A binder for this site has to satisfy two kinds of surface at once. One is greasy: a helix near the start of the target offers leucine and phenylalanine side chains that would rather be buried than face water. The other is charged: acidic side chains dot that helix and crowd the nearby loops, and two arginines lie further along the helix. Between them runs the exposed edge of a strand, whose backbone can pair with a strand from a partner. The target is a DUF4262 domain-containing protein from Actinoplanes, and the binder is a minibinder of 76 residues.

Target sequence: MDLDEFFEEQSRLIGRYGWTVVHVEPTEDDPPGAVPFGYTVGLTEMGLAEVAIAGVPLDVTGSLLNEMAGRIAWDGVRLEHGQRVTGLVSDHDLLVVAGDPTDEIFPGSAMYRYGEDRVRLCQLVWPDPSGRFPWQDGYAVAQWPQPSIGVAAVRAGRRCAAFRGFPRGRSARGAGG

Starting binder sequence: MERSVIEFDDWEEILEYLLALGFRRARESQVIFVDDDGVVYRMRVRILSDDSVEVRFIYEKGDFKEERIQELRIKR

In silico complex, binder last:
């Protein structure tokens, strides 16, 4: 596969369903603290934020992102910062954090396709078994910590902030294909 | 196993290529993409030298597995 084949296959899925899912998984050669994450690509084309999940096994991540993206793209659901999402996980609600990408959670394929200025991000944050979230005292870290993106509310009135982990190039945000 | 070489003018172009494949930077990590036929596209980057990286593509469906390698390197 080359870049064109990868891009075209993503384009086909976005055209057919409204989105596709990309996963980034650390290997044994990554620095300590790297966590797996996944994100949608395609919701930006509809003027909507992409959805991300981090610190969760990839099969679970994929299932949750596909379900949430379907609610957004097909059923008209919209996510807002601080919202609780019900019915994705049997025992707990997930929490929506709207904000900027970080080095730990970076939607590279979406930013390449649409440009960083168009890409907004919402993270679905998973609670621990006791219902605590990562910023709460006593949060129980599972197999991986759960990093979060930057909080958009602190940056109200600004559009797209800095693009993190970007190449030093001026045109790193290609229009795609 | 197929192996090919792609040459670029500078490191920034290599990073743009990797970004488009979904890598957040030139690190030894995996990017995974699953299509609607159940084909798993697994991509892994490895740094070879100051001016080259390797991307390994692994295509999986059921018991089938195929690999292909691209070396991305800077022109001299």
């Amino acid at each position: 596969m080359d870049l064109d084949e990868f891009f075209e296959e993503q384009s086909r899925l976005i055209g057919r369903y409204g989105w596709t899912v990309v996963h980034v998984e650390p290997t044994e050669d990554d620095p300590p603290g790297a966590v797996p994450f996944g994100y949608t690509v395609g919701l930006t084309e509809m003027g909507l934020a992409e959805v991300a999940i981090a610190g969760v096994p990839l099969d679970v991540t994929g299932s949750l992102l596909n379900e949430m993206a379907g609610r957004i793209a097909w059923d008209g659901v919209r996510l807002e910062h601080g919202q609780r999402v019900t019915g994705l996980v049997s025992d707990h609600d997930l929490l929506v954090v709207a904000g900027d990408p970080t080095d730990e959670i970076f939607p590279g394929s979406a930013m390449y396709r649409y440009g960083e200025d168009r890409v907004r991000l919402c993270q679905l944050v998973w609670p621990d078994p006791s219902g605590r979230f990562p910023w709460q005292d006593g949060y129980a870290v599972a197999q991986w910590p759960q990093p979060s993106i930057g909080v958009a509310a602190v940056r109200a009135g600004r559009r797209c902030a800095a693009f993190r982990g970007f190449p030093r190039g001026r045109s790193a945000r290609g229009a795609g294909g | 196993m197929e192996r090919s070489v792609i040459e670029f003018d500078d490191w920034e172009e290599i990073l743009e290529y990797l970004l488009a494949l979904g890598f957040r930077r030139a690190r030894e990590s995996q990017v995974i993409f699953v299509d609607d036929d159940g084909v798993v596209y697994r991509m892994r980057v490895r740094i070879l030298s100051d001016d080259s990286v390797e991307v390994r593509f692994i295509y999986e469906k059921g018991d089938f597995k195929e690999e292909r390698i691209q070396e991305l390197r800077i022109k001299r």

No laboratory measurements lie behind what follows; the structures and the effects on binding were all predicted by computation.

On the target, the greasy patch included Leu3, Phe6, Phe7 and Leu13, with Glu5 and Glu9 among them and Arg12 and Arg16 beyond. The strand edge ran from Thr20 to Glu25 and led into an acidic loop holding Glu28, Asp29 and Asp30. Asp103 and Glu104 formed a second acidic spot. In the starting model, the binder's second strand paired with the target's edge strand through backbone hydrogen bonds from Gln30 and Ile32 to target Glu25 and His23. Binder Phe33 lay against the greasy helix, and binder Asp36 formed salt bridges with target Arg12 and Arg16. This starting design was the first reference, the design against which each mutant was compared.

The first mutant carried the change Tyr41Arg. Tyr41 sat on the binder's third strand, where its side chain rested against target Met1. The effect of Tyr41Arg on binding, judged against the reference, was predicted to be neutral, so the reference stayed as it was. Arg41 still lay against Met1, perhaps because the long carbon chain of arginine can cover a greasy neighbor much as a ring does. Elsewhere, binder Arg24 gained a salt bridge with target Glu104 but left Phe106, and binder Arg68 left Met1.

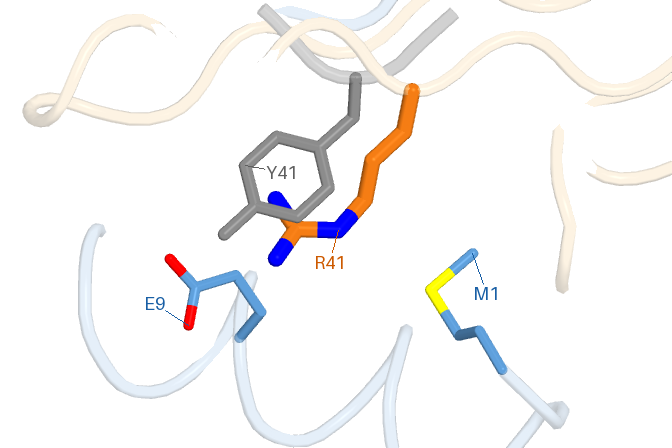
Tyr41Arg in close-up, with the old side chain in gray, the new one in orange, and target residues Met1 and Glu9 in blue. The close-ups each come from a single predicted structure, whose polar contacts are dashed; the text follows the consensus of the predictions, so the two can differ.

The next change was Tyr59Phe, on the fourth strand. The Tyr59 side chain packed against target Met1 and also formed a hydrogen bond to that residue's backbone. With Tyr59Phe, the binder was expected to bind just as tightly, and the reference was kept. Phe59 still covered Met1, but without a hydroxyl it could not make the hydrogen bond. The likely reading is that this bond added little in the modelled complex.

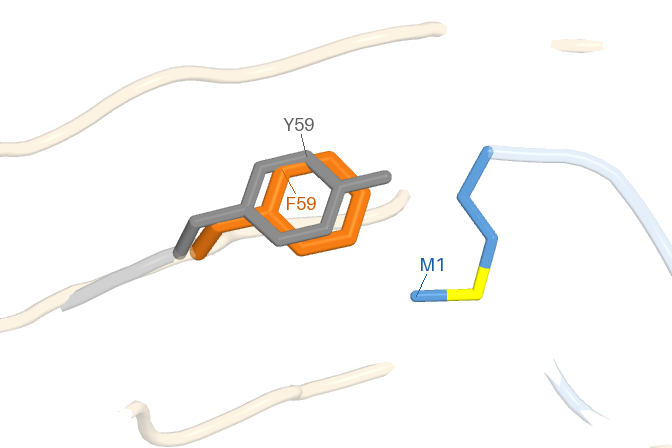
Tyr59Phe in close-up, beside target Met1.

Ser29Arg came next, in the loop just before the second strand. Ser29 was close to target Glu25, Thr27 and Asp30 but made only glancing contact with them. Given Ser29Arg, the model expected binding that was improved, and this mutant became the new reference. Arg29 now lay against Asp30, and a positive charge plausibly suits such an acidic stretch. The whole binder also shifted, however: Tyr41 and Met43 reached target Phe6 and Phe7, Phe57 reached Leu3, and contacts from Leu19 and Ala20 to Gly108, Leu3 and Tyr112 were lost. How much of the gain belonged to the charge itself cannot be told.

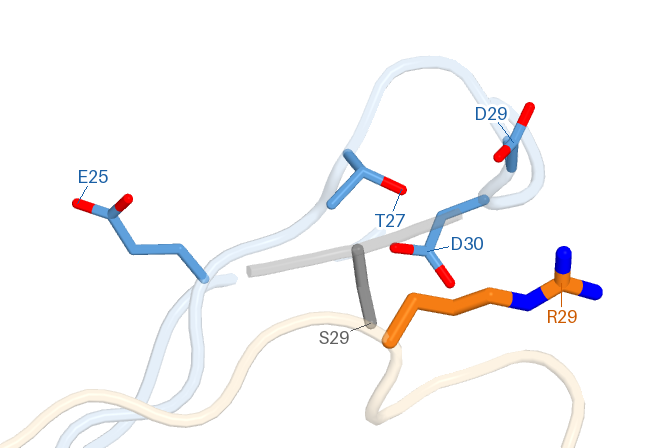
Ser29Arg in close-up, with target residues Glu25, Thr27, Asp29 and Asp30.

With Arg29 in place, the change Tyr17Lys was made in the first helix, where Tyr17 only grazed target Leu3. The effect of Tyr17Lys on binding, judged against the reference, was predicted to be neutral, and it was not carried forward. Lys17 settled against target Tyr112. Binder Val31 and Ile32 gained contacts with Phe6 and Leu58, and Arg42 gained a salt bridge with Glu25, while Met43 lost Phe7. Since Tyr17 had done so little, replacing it probably cost little.

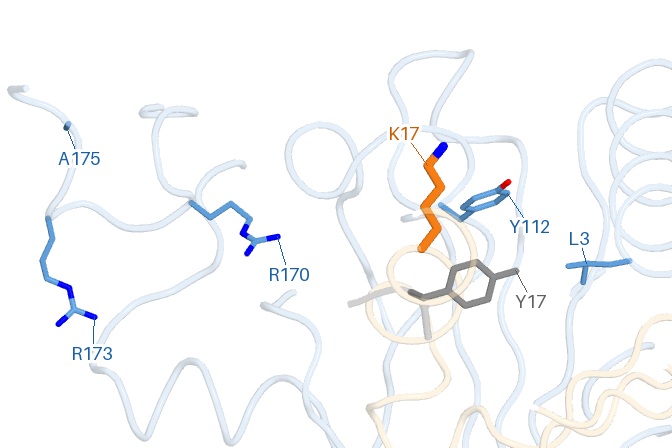
Tyr17Lys in close-up, with target residues Leu3, Tyr112, Arg170, Arg173 and Ala175.

Ala20Gly followed in the same helix. Ala20 made slight contact with target Tyr112. With Ala20Gly, the binder was expected to bind just as tightly, so the reference did not change. Gly20 stayed equally close to Tyr112, and Met43 again lost Phe7. The change removed a single methyl group from the edge of the interface, which fits a result with no clear effect.

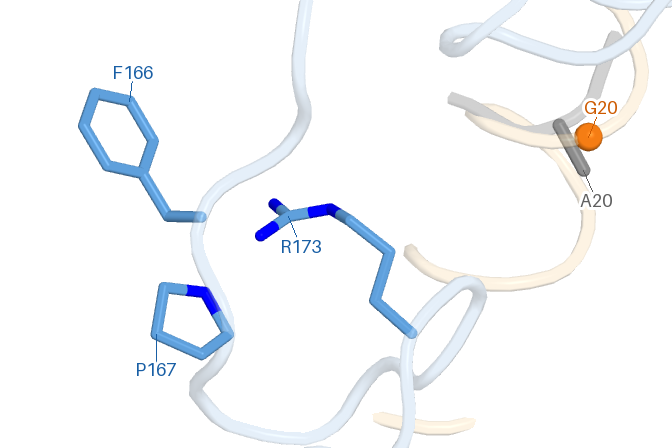
Ala20Gly in close-up, with target residues Phe166, Pro167 and Arg173.

The next mutant returned to position 29 with Arg29Leu. In the reference, Arg29 lay against target Asp30. Given Arg29Leu, the model expected binding that was diminished, and Arg29 was retained. Leu29 touched both Asp29 and Asp30, so contact alone was not what the position lacked. A greasy side chain offers nothing to offset two negative charges, which is the likeliest reason. Met43 also lost Phe7, but it had done so in the two preceding mutants without any predicted penalty.

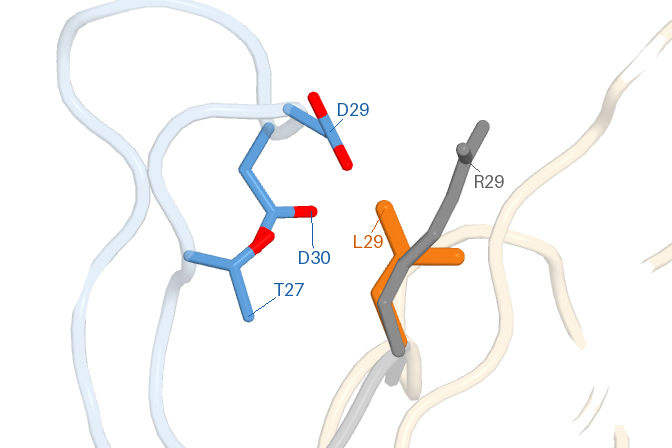
Arg29Leu in close-up, with target residues Thr27, Asp29 and Asp30.

Ile6Leu was made on the first strand, at a residue with no lasting contact with the target. The effect of Ile6Leu on binding, judged against the reference, was predicted to be neutral, and the reference stood. Leu6 made no lasting contact either. The two side chains are equally greasy and close in size, so little difference would be expected away from the interface.

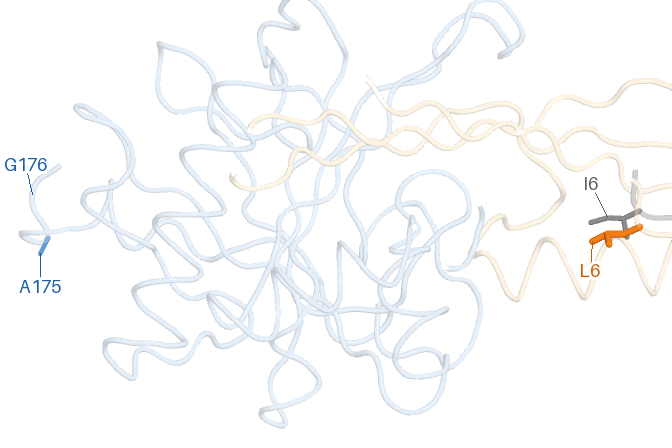
Ile6Leu in close-up, with target residues Ala175 and Gly176.

Phe33Asn was a change at the center of the interface. On the second strand, Phe33 was packed among target Phe6, Glu9, Gln10, Leu13 and Val22. With Phe33Asn, the binder was expected to bind far less tightly, and the reference was kept. The model could no longer place the binder on the target with any confidence, so there are no new contacts to interpret. Asparagine is smaller and polar, and probably could not replace the greasy surface that the ring had buried.

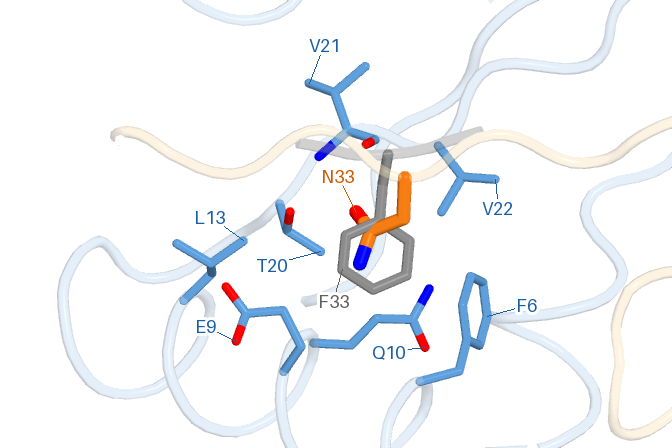
Phe33Asn in close-up, with target residues Phe6, Glu9, Gln10, Leu13, Thr20, Val21 and Val22.

Leu21Ile was a subtler change, in the first helix, where Leu21 packed against target Leu3. Given Leu21Ile, the model expected binding that was improved, and this mutant became the reference, now carrying both Arg29 and Ile21. Ile21 kept the same contact with Leu3. The visible gains lay elsewhere: Arg29 formed a salt bridge with target Glu104, and Val31 met Phe6. Why a change of shape in the helix should bring these about is not clear from the contacts.

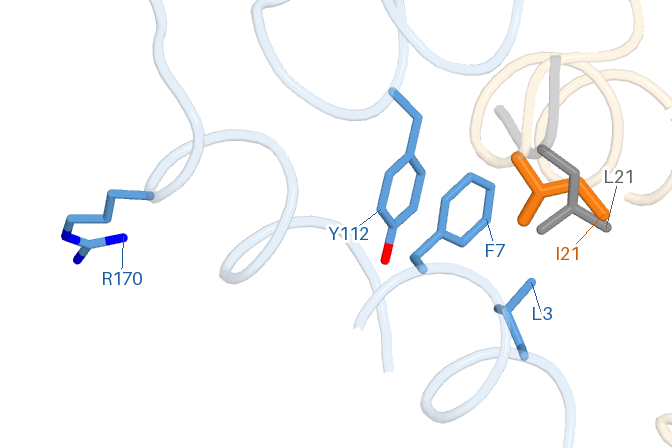
Leu21Ile in close-up, with target residues Leu3, Phe7, Tyr112 and Arg170.

The same position was then changed again, as Ile21Ser, removing the side chain that lay against target Leu3. The effect of Ile21Ser on binding, judged against the reference, was predicted to be a reduction, so Ile21 remained. Ser21 made no lasting contact with the target. Tyr17 moved onto Leu3, Ala20 onto Tyr112 and Arg25 onto Asp103, but Arg24 lost its salt bridge with Asp103, and Arg29 lost its own with Glu104. A small polar side chain probably makes a poor partner for a leucine.

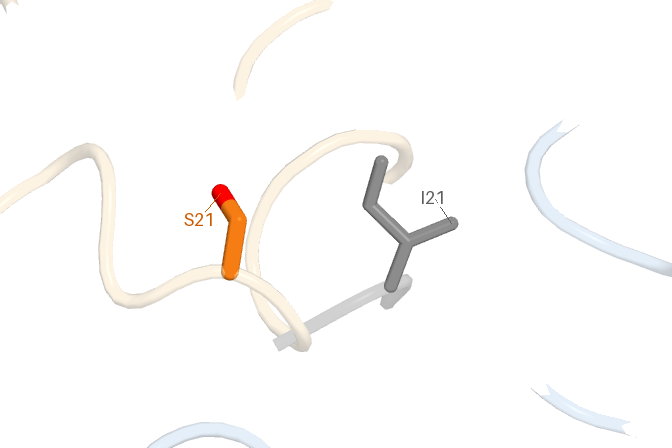
Ile21Ser in close-up, with the old binder laid onto the new pose and no target residue near enough to be drawn.

Tyr41Ile revisited the third strand. Since the shift that came with Arg29, Tyr41 had lain against target Phe6 and Glu9 rather than Met1. With Tyr41Ile, the binder was expected to bind less tightly, and Tyr41 was kept. Ile41 still touched both residues, but Arg29 lost its salt bridge with Glu104, and the Tyr59 side chain lost a hydrogen bond to the backbone of Asp2. Isoleucine is shorter than either tyrosine or the arginine tried earlier, and may simply cover less; the listed contacts do not settle it.

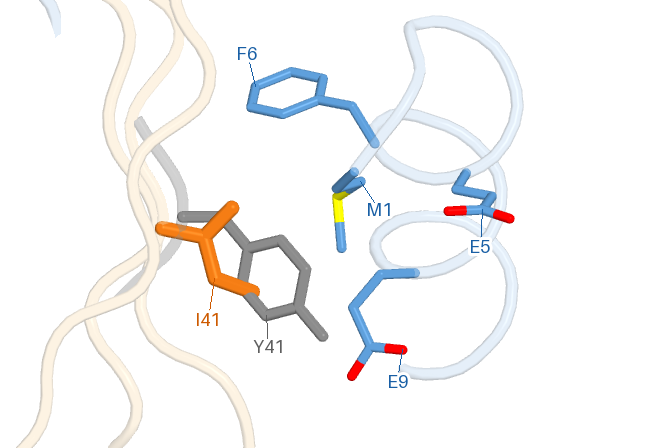
Tyr41Ile in close-up, with target residues Met1, Glu5, Phe6 and Glu9.

Phe23Trp enlarged an aromatic side chain in the loop after the first helix, where Phe23 just reached target Phe106. Given Phe23Trp, the model expected binding that was diminished, and the reference was unchanged. Trp23 had no lasting contact with the target. Arg27 gained a salt bridge with Glu104, and the backbone of Glu28 a hydrogen bond to Asp30, but Leu19 left Phe106, Arg24 no longer packed against Asp103, and Met43 left Phe7. The bulkier ring may have disturbed its neighbors.

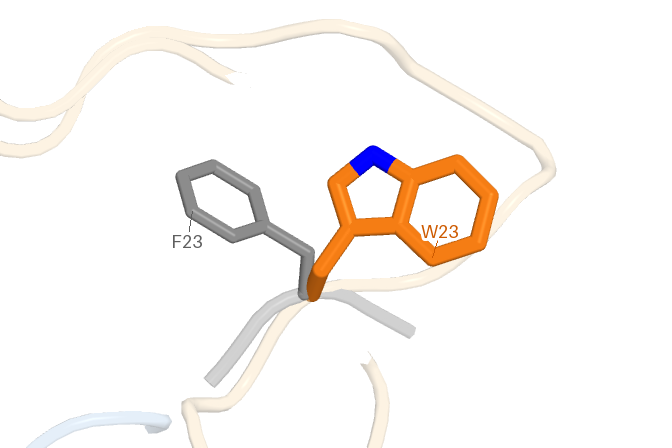
Phe23Trp in close-up, with no target residue near enough to be drawn.

Gln70Arg placed a positive charge on the fifth strand, where Gln70 lightly brushed target Asp2 and Leu3. The effect of Gln70Arg on binding, judged against the reference, was predicted to be a reduction, and Gln70 stayed. Arg70 did form a salt bridge with Asp2, and Ile32 gained Leu58. Against that, Arg29 lost its salt bridge with Glu104, Arg46 lost one with Asp29, and Arg68 was displaced from Asp2. The new attraction probably did not repay those losses.

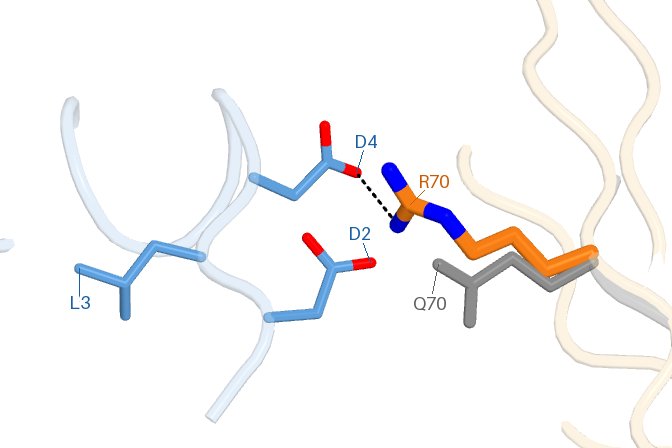
Gln70Arg in close-up, with target residues Asp2, Leu3 and Asp4.

Phe33Leu tested a smaller greasy side chain in place of the ring packed among target Phe6, Glu9, Gln10, Leu13 and Val22. With Phe33Leu, the binder was expected to bind less tightly, and Phe33 was kept. Leu33 held most of those neighbors, exchanging Val22 for Thr20. Arg29 gained a salt bridge with Asp30, while Arg44 lost one with Asp29. Leucine is greasy but smaller than phenylalanine and has no ring, so it probably filled the site less well, though the predicted loss was milder than with asparagine.

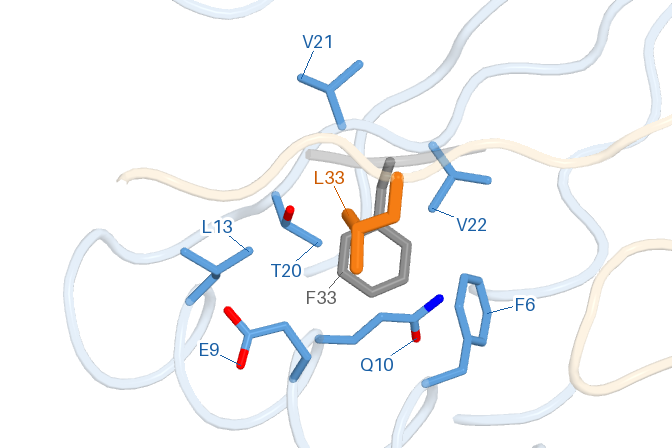
Phe33Leu in close-up, with target residues Phe6, Glu9, Gln10, Leu13, Thr20, Val21 and Val22.

Gln30Arg was made on the second strand. Gln30 paired with target Glu25 backbone to backbone, and its side chain lay against Glu25 and Thr27. Given Gln30Arg, the model expected binding that was diminished, and Gln30 remained. The backbone pairing survived, as did the contact with Thr27. But Arg29 lost its salt bridge with Glu104, and Arg44 lost both Thr27 and its salt bridge with Asp29. Another positive charge beside existing arginines may have pushed them out of place.

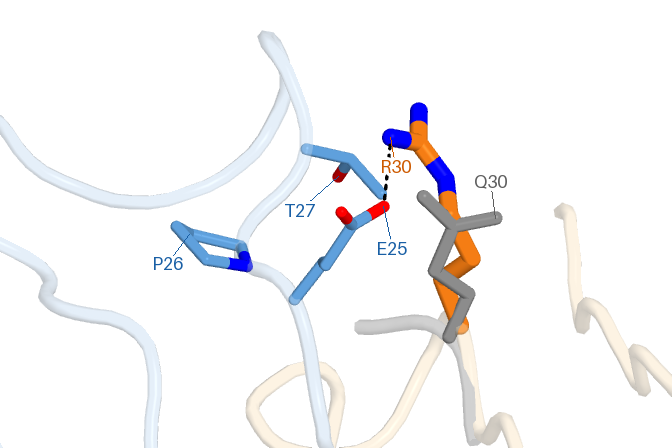
Gln30Arg in close-up, with target residues Glu25, Pro26 and Thr27.

The last mutant was Arg29Pro. In the reference, Arg29 packed against target Val24, Glu25 and Pro26 and formed a salt bridge with Glu104. The effect of Arg29Pro on binding, judged against the reference, was predicted to be a reduction, so Arg29 stayed. Pro29 touched only Val24. Proline has neither the reach nor the charge of arginine, which likely explains the loss, in keeping with the leucine result.

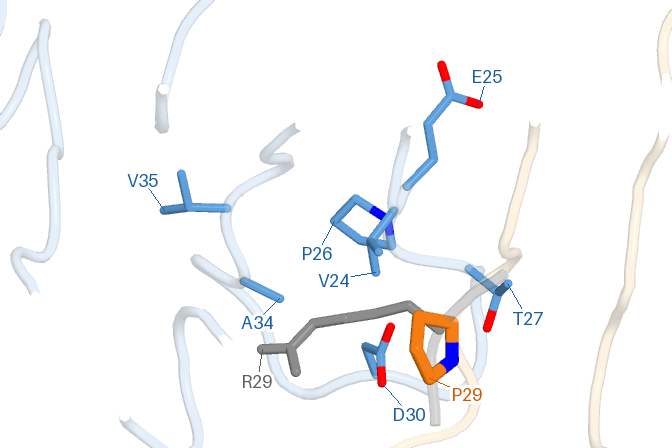
Arg29Pro in close-up, with target residues Val24, Glu25, Pro26, Thr27, Asp30, Ala34 and Val35.

The best design overall was therefore the Leu21Ile mutant, which differs from the start by Ser29Arg and Leu21Ile and was predicted to bind far better than it.

Final binder sequence: MERSVIEFDDWEEILEYLLAIGFRRARERQVIFVDDDGVVYRMRVRILSDDSVEVRFIYEKGDFKEERIQELRIKR

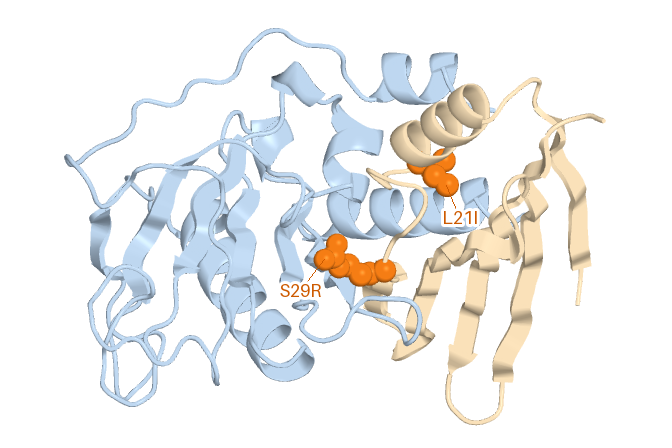
The whole final complex, with the target in pale blue, the binder in pale orange, and the side chains that differ from the start shown as orange spheres.

Taken together, the predictions favor a binder that meets each part of this site with matching chemistry. Position 33 mattered most among those tested: it wants a large aromatic side chain against target Phe6, Glu9, Gln10, Leu13 and Val22. Leucine was a poorer substitute, and polar asparagine a far poorer one. Position 21 wants a greasy side chain against Leu3, with isoleucine preferred to leucine and serine to be avoided.

Position 29 wants arginine, facing the acidic loop and Glu104; serine, leucine and proline were all predicted to be worse there, though the first gain came with a shift of the whole binder. More positive charge was not always better, since arginine at 30 or 70 came with the loss of salt bridges made by other arginines. Arg24, Arg25, Arg44 and Arg46 also faced target acids in the final model, and Asp36 faced Arg12 and Arg16, but none of these was tested directly.

At position 23, phenylalanine was favored over tryptophan. Position 41 preferred tyrosine to isoleucine, while arginine had matched tyrosine there before the binder shifted. Positions 6, 17, 20 and 59 tolerated the single changes tried, which makes them reasonable places to alter for other purposes, with the caution that each was tested only once and in an earlier reference.